# Minibinder variants against ribonuclease P protein

The target was the protein component of ribonuclease P from Flavobacteriales, part of the enzyme that matures transfer RNA. The binding site spanned helices, strands and loops, combining hydrophobic side chains with lysines and arginines.

Target sequence: MRYTLKKKESLKSKNYFDAIFAHGSSAKEFPIRAIYIEFNQENFSNTRIPSFSQVAFSVPKKRFKRAVDRNRIKRQLREAYRLNKHLLATPHAVIFVYLAKDEFPTVKVTKAMISLLVRVNEK

Starting binder, 87 residues: HDEEEEDEEPFSAILLKLIIIIALINIFEDMAAESEESEEEEKELLKYFIEKLIEIYKELAKQDDPDKLKEIKEVLKEFFDIDIEEE

In silico complex, binder last:
């Protein structure tokens, strides 16, 4: 998979799901919503803090019934994140949720991703 | 206007939790399709999602606002084809 993030950057840990579920914050830049929590001692006081951000991408099956369409949108999101992940000054756990009912041009997806990463990085 | 109390998990906080768990379920479906994860790991994640969905439903049942409860049930149905039976 050309657009798959490195394994260590993929959000797969149940422990991080718990933290996001309990304390996650949200920011929205249509067609994307970011749900996030910073990896720091306040949020994870008795846990090893990852040195890399960990991300996952959700494209609702209800809105995109065909897997090929969902995978295409996920690739857009992954690529936009991969090229702009340097905008995060500190490691975060982030879930990106696609909000639109239709596919968007890559330029618009990327613009939304950049705006979200800037907002996630702001205090 | 800004009278929502941060300590009591207002309706918007419950809606955010719903959005989070729905997103996690979608991610789980993708992980199951791509990964060689063990049956035991899949069972634990499924149990986790079911427990969190039940937790959210119980919080919804405590709401005095039937319109908000209905809205969240509609989101569950439309996003994940999940029906919560009323009692």
């Amino acid at each position: 998979m050309r657009y798959t993030l490195k394994k260590k950057e993929s959000l797969k840990s149940k422990n991080y799901f718990d933290a996001i579920f309990a304390h996650g914050s949200s920011a929205k830049e249509f067609p994307i919503r970011a749900i996030y929590i910073e990896f720091n001692q306040e949020n994870f006081s008795n846990t090893r803090i990852p040195s890399f951000s960990q991300v996952a991408f959700s494209v609702p099956k209800k809105r995109f019934k065909r897997a090929v369409d969902r995978n295409r949108i996920k690739r857009q999101l992954r690529e936009a994140y991969r090229l702009n992940k340097h905008l995060l000054a500190t490691p975060h756990a982030v879930i990106f949720v696609y909000l639109a009912k239709d596919e968007f041009p890559t330029v618009k997806v990327t613009k939304a991703m950049i705006s979200l990463l800037v907002r996630v990085n702001e205090k | 206007h800004d009278e929502e109390e941060e300590d009591e998990e207002p309706f918007s906080a419950i809606l955010l939790k719903l959005i989070i768990i729905i997103a996690l379920i979608n991610i789980f479906e993708d992980m199951a399709a791509e990964s060689e994860e063990s049956e035991e790991e899949e069972k634990e994640l499924l149990k986790y999602f079911i427990e969190k969905l039940i937790e959210i439903y119980k919080e919804l049942a405590k709401q005095d606002d039937p319109d908000k409860l209905k809205e969240i049930k509609e989101v569950l149905k439309e996003f994940f084809d999940i029906d919560i039976e009323e009692e």

All structures and binding outcomes here were computed, and none was measured in an assay. Each variant was made from, and compared with, the best design so far, called the template.

## L24F and D30V

With L24F and D30V, the binder was predicted to bind far more loosely. In helix 1, Leu24 had packed against target Phe17 and Ile95, and Asp30 had formed a salt bridge with target Lys74. The variant had no reliable pose. A bulkier ring may have crowded the hydrophobic patch, and valine could not pair with lysine, but the two effects were not separated.

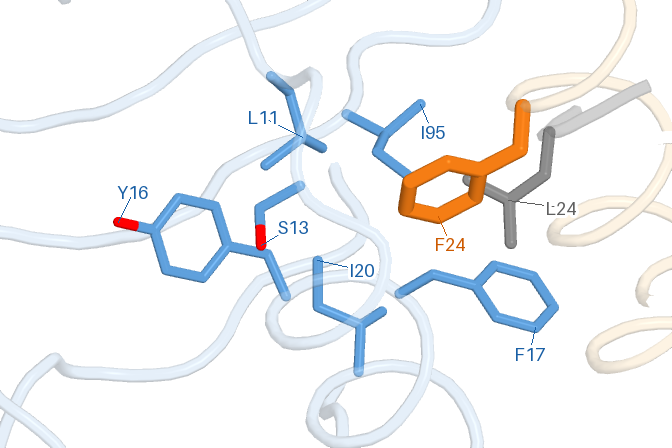
L24F near target Phe17, Ile20 and Ile95, with the old side chain gray, the new one orange and target residues blue. In every panel, a dashed line is a polar contact in that particular model; the description keeps to bonds found in a majority of the models.

## E78W

E78W had essentially no effect on predicted binding. Glu78, in helix 3, had only grazed target Lys62. Tryptophan lay against target Phe30 and Leu99 and made a backbone hydrogen bond with Arg63, yet the added contact brought no clear gain.

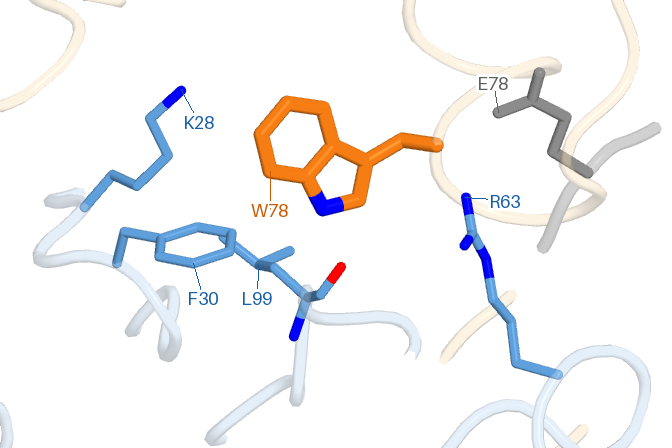
E78W near target Phe30, Arg63 and Leu99, with the old binder laid onto the new pose.

## K17S

In the K17S variant, the modelled interaction was weakened. Lys17, in helix 1, had rested against target Phe21, and with serine no pose could be trusted. Lysine's long hydrocarbon stem probably covered the ring in a way that serine could not.

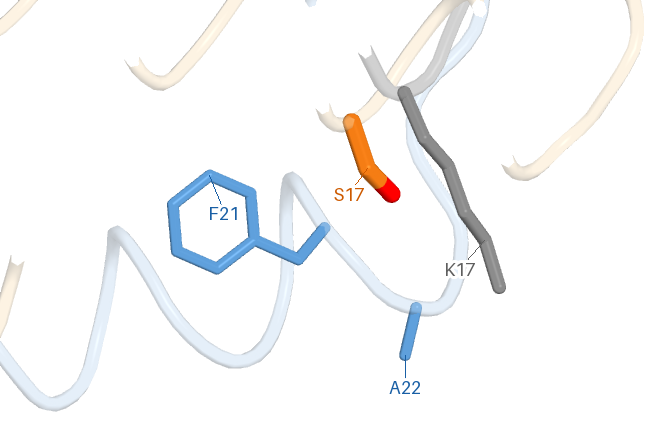
K17S near target Phe21 and Ala22.

## E34D and E78D

The computed effect of E34D and E78D was neutral. Both shortened an acidic side chain while keeping its charge. Binder position 34, in helix 1, had no steady contact before or after, and position 78 lost only its light touch on target Lys62.

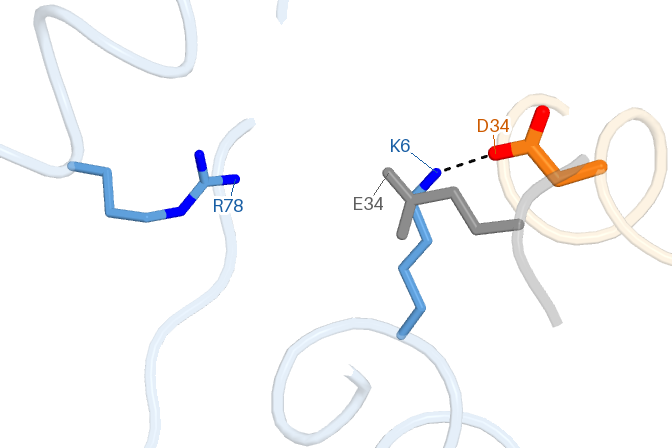
E34D with target Lys6 and Arg78.

## E37L

E37L improved predicted target engagement, and this variant became the template. Glu37, in the loop after helix 1, had brushed target Lys12, while leucine made no steady contact. Nearby, binder Glu36 gained a salt bridge to Lys12. Binder Met31 and Leu45 settled against target Phe17 as Tyr48 left it. The benefit may therefore have been indirect, through repositioning of the loop and its neighbors.

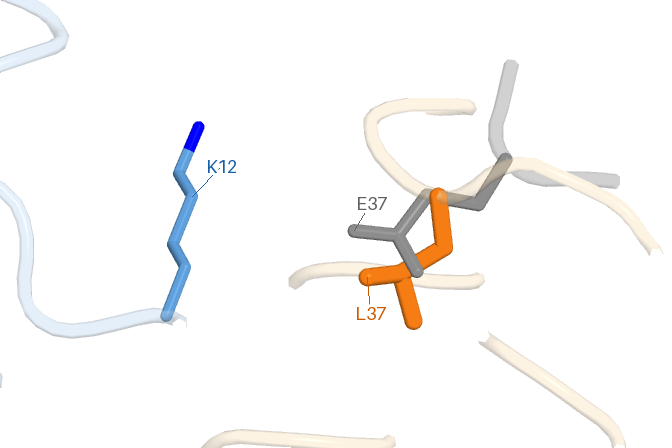
E37L near target Lys12.

## F80M

Next to the template, the F80M variant was predicted to bind about equally well. Phe80, in helix 3, had no stable target contact, and the more flexible methionine just reached target Lys62. Binder Phe79 picked up target Val97 and Leu99 while Met31 lost target Phe17, with no net benefit.

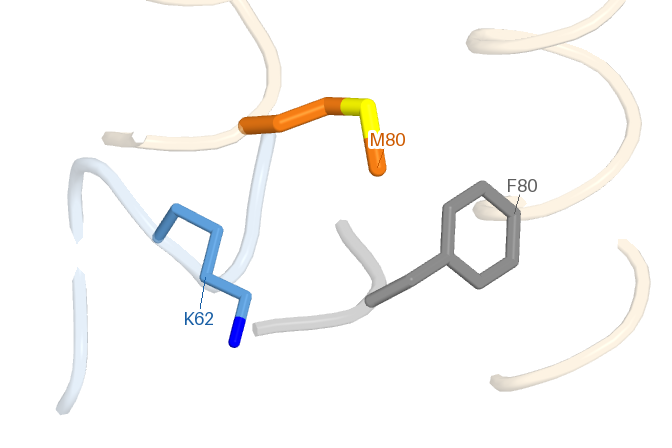
F80M near target Lys62, with the old binder laid onto the new pose.

## I21P and I56K

With I21P and I56K, the binder was expected to bind much more loosely. Ile21 in helix 1 and Ile56 in helix 2 had both packed against target Phe21, and the variant could not be placed reliably. Proline disrupts helices and lysine brings charge to a hydrophobic contact, so either could have been responsible.

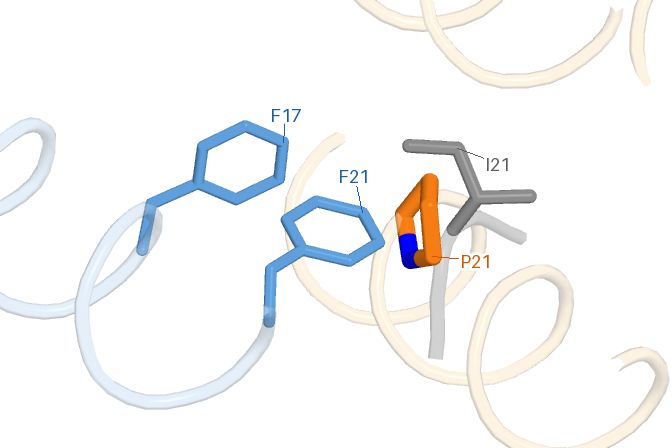
I21P near target Phe17 and Phe21.

## D30Q

D30Q made no real difference to predicted binding. Glutamine replaced the salt bridge to target Lys74 with a hydrogen bond and packed against the same lysine, while binder Asn26 lost its hydrogen bond to target Ser58. A neutral polar partner for Lys74 apparently sufficed.

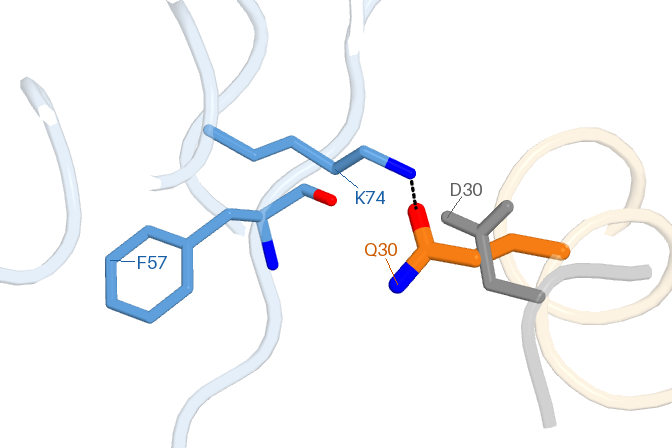
D30Q near target Phe57 and Lys74.

## D7Q and A23Y

In the variant carrying D7Q and A23Y, the computed interaction was greatly weakened, and no dependable pose emerged. Asp7, in the N-terminal loop, had formed a salt bridge with target Lys28. Ala23, in helix 1, had lightly touched target Ser58, Ile95 and Val97. Tyrosine may have been too large to sit against these strands, although it was not tested alone.

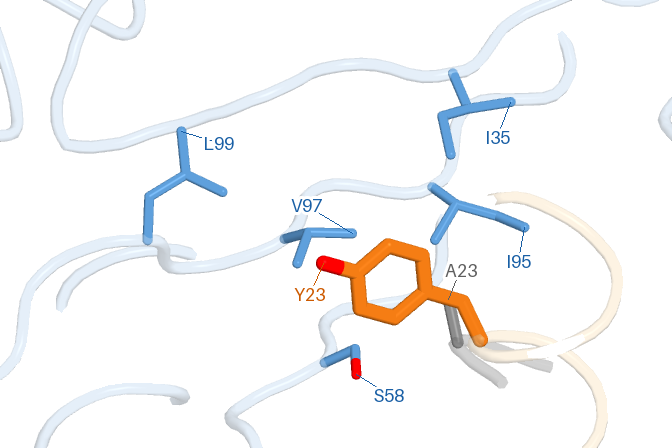
A23Y near target Ser58, Ile95 and Val97.

## F49V and K52F

The predicted effect of F49V and K52F, both in helix 2, was strongly detrimental. Valine lost the contact that Phe49 had made with target Phe17, while the new Phe52 packed on target Phe21 as lysine had. Binder Leu24 also lost target Ile95, and Met31 lost Phe17. Hydrophobic coverage thus thinned, but this variant could not show which mutation was responsible.

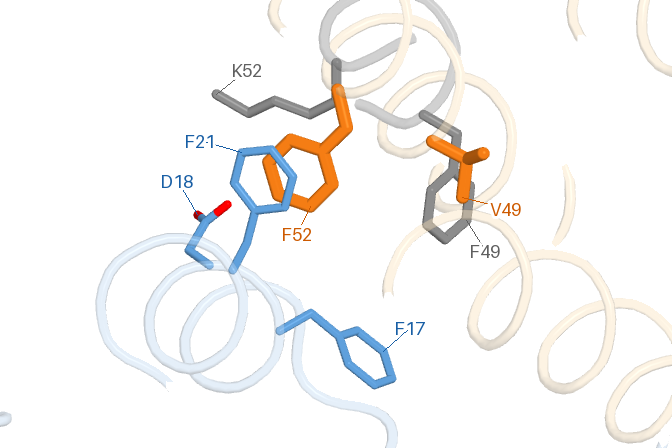
K52F and F49V near target Phe17, Asp18 and Phe21.

## L16R and E36P

L16R and E36P sharply reduced modelled target engagement. Leu16, in helix 1, had grazed target Gly24 and Ser26, whereas arginine hydrogen-bonded to the backbone of target Ile20, Phe21 and Gly24. Proline removed the salt bridge from loop residue Glu36 to target Lys12. The pose shifted, with binder Ile27 leaving target Ile95 and Met31 leaving Phe17. The new hydrogen bonds apparently could not offset the wider disturbance.

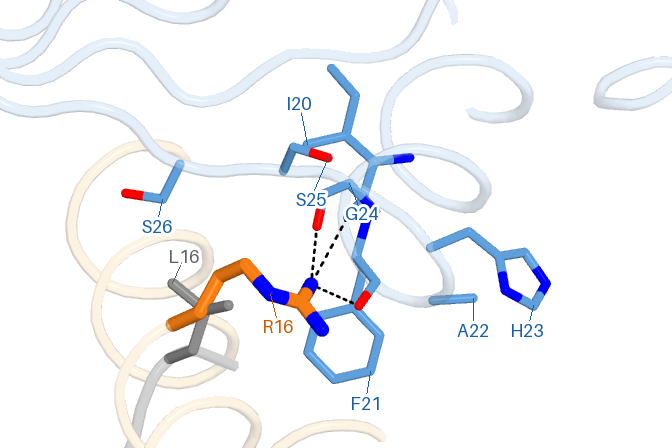
L16R near target Ile20, Phe21, Gly24 and Ser26.

## K17E and A23K

Next to the template, the variant with K17E and A23K was predicted to bind far worse, and its pose was unresolved. Glutamate put a shorter, acidic side chain where Lys17 had covered target Phe21. Lysine put a long, charged one where Ala23 had sat close to target Ile95 and Val97. Both plausibly suited these nonpolar surfaces poorly.

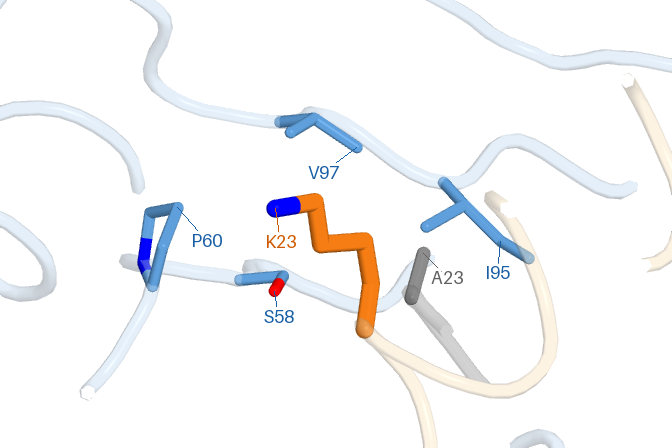
A23K near target Ser58, Ile95 and Val97.

## F11R and F49L

With F11R and F49L, the binder was expected to bind much like the template. Loop residue Phe11 had skimmed target Ser26 and Arg33, and Phe49 had packed on target Phe17. Neither replacement held a steady contact. In a shifted pose, binder Phe28 and Tyr48 took over from Met31 and Leu45 on Phe17, which may have compensated.

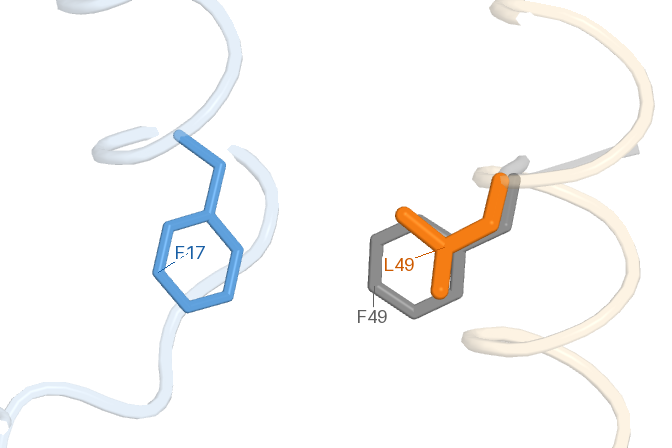
F49L near target Phe17.

## L45V

L45V was unfavorable for predicted binding. Leu45, in helix 2, had packed against target Lys14 and Phe17, and valine held neither. The pose shifted, and binder Met31 and Phe49 also lost Phe17, while Asp30 gained a salt bridge to target Arg70. Leucine's extra reach probably helped keep helix 2 seated.

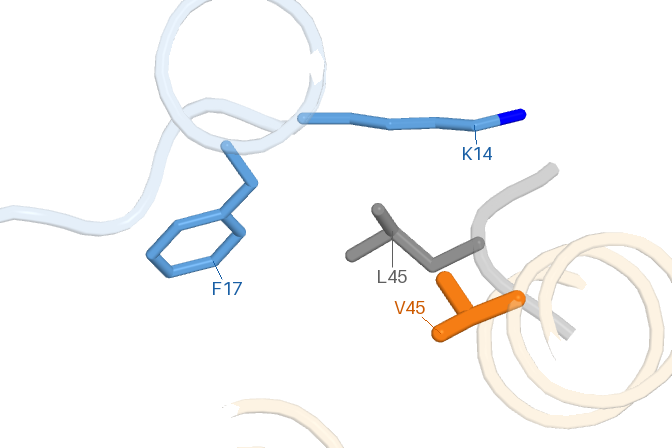
L45V near target Lys14 and Phe17.

## F49V and E74M

In the variant with F49V and E74M, the modelled interaction was preserved. Valine again lost target Phe17, though binder Phe28 moved onto that ring. Methionine removed the salt bridge between Glu74, in helix 3, and target Lys62. The tolerance of Val49 here cast suspicion on K52F in the earlier pair, without proving it.

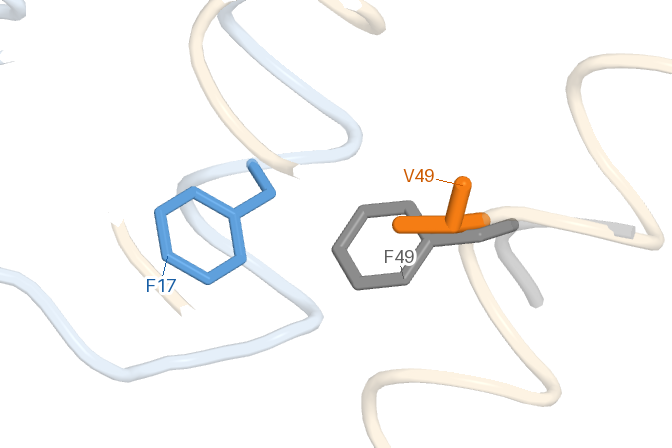
F49V near target Phe17.

## D7E

The computed effect of D7E was neutral. Despite keeping the charge, glutamate did not retain the salt bridge to target Lys28. The pose shifted and binder Glu36 lost its pairing with target Lys12, suggesting that neither loop salt bridge was essential.

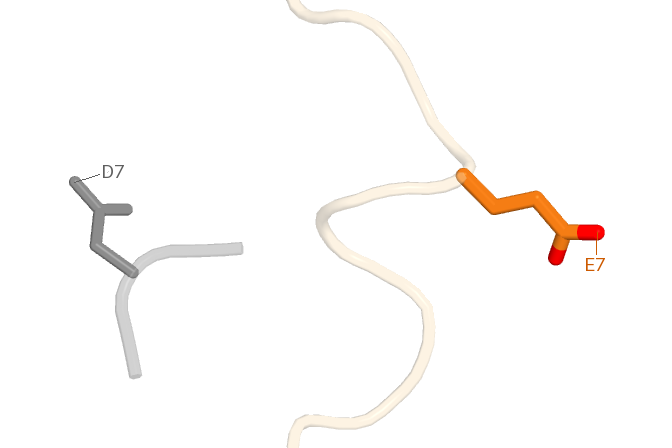
D7E, with the old binder laid onto the new pose and no target residue close enough to draw.

## I27W and K52R

I27W and K52R improved predicted target engagement, and both were carried into the template. Ile27, in helix 1, had packed against target Ala56 and Ile95. Tryptophan kept Ala56 and reached target Lys12 and Phe17, both of which binder Met31 gave up. Arg52 stayed against target Phe21, now joined by binder Leu24. Binder Ala23 gained a backbone hydrogen bond to target Ser58 as Asn26 lost its own bond there. The broad indole may have filled the site better, but neither mutation was tested alone.

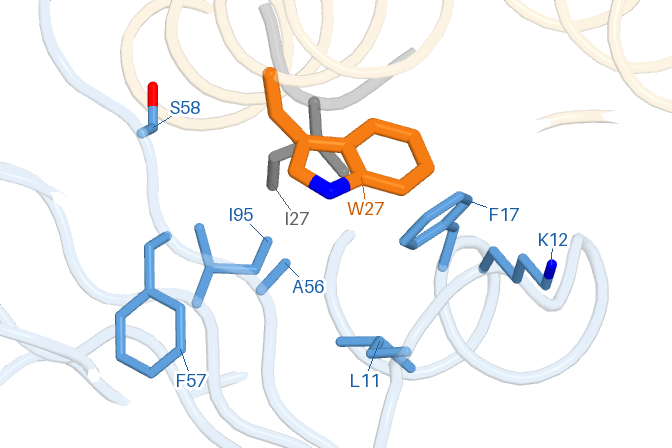
I27W near target Lys12, Phe17, Ala56 and Ile95.

## F79I

Next to the template, the F79I variant was predicted to bind better, and the mutation was kept. Phe79, in helix 3, had packed against target Arg33 and Leu99, while isoleucine retained only Leu99. Binder Glu34 gained a hydrogen bond to target Asn71, and Asn26 lost contact with target Pro60. The smaller side chain may have let the binder settle differently, though the contacts did not clearly explain the gain.

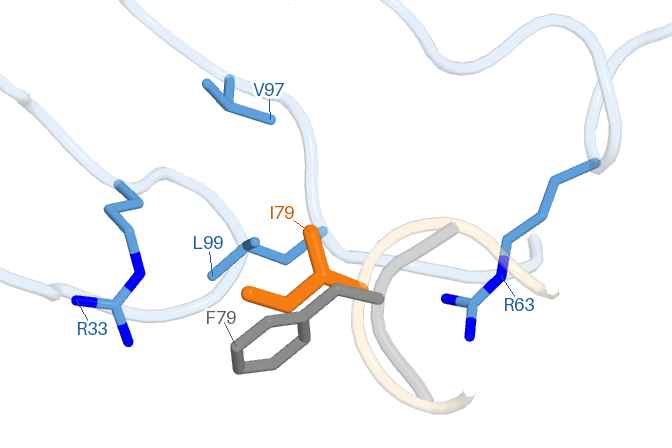
F79I near target Arg33, Arg63, Val97 and Leu99.

## The resulting design

The best design carried I27W, E37L, K52R and F79I. It was predicted to bind far better than the starting binder, with a confidently modelled interface.

Final sequence: HDEEEEDEEPFSAILLKLIIIIALINWFEDMAAESELSEEEEKELLKYFIERLIEIYKELAKQDDPDKLKEIKEVLKEIFDIDIEEE

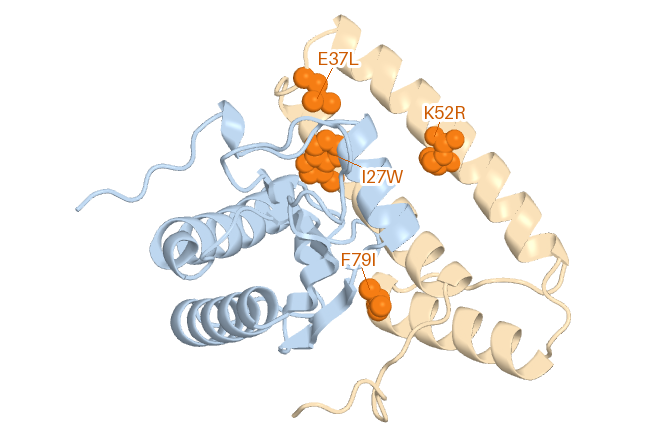
The final complex, with the target pale blue, the binder pale orange and side chains that differ from the start as orange spheres.

## What the target wants from a binder

The predictions favored thorough coverage of target Phe17 and Phe21. Binder Leu24, Trp27, Leu45, Tyr48 and Phe49 surrounded Phe17 with sizeable hydrophobic side chains, of which Phe49 appeared replaceable. Phe21 was covered by binder Ile20, Ile21, Leu24 and Tyr48, together with the long, basic Lys17 and Arg52. A small alanine at binder position 23 seemed to suit the target strands, and isoleucine was preferred to phenylalanine at 79, against target Leu99.

Around this core, acidic binder residues at 29, 30, 34 and 41 paired with target Lys61, Arg70, Lys74 and Lys12. Glutamine also served at 30, and leucine was preferred to glutamate at 37. Individual peripheral salt bridges were often dispensable.

The predictions disfavored shortening binder Lys17 or Leu45. Large residues at 23, phenylalanine at 24 or 52, and proline at 21 or 36 also warranted caution, although each was seen only alongside another mutation.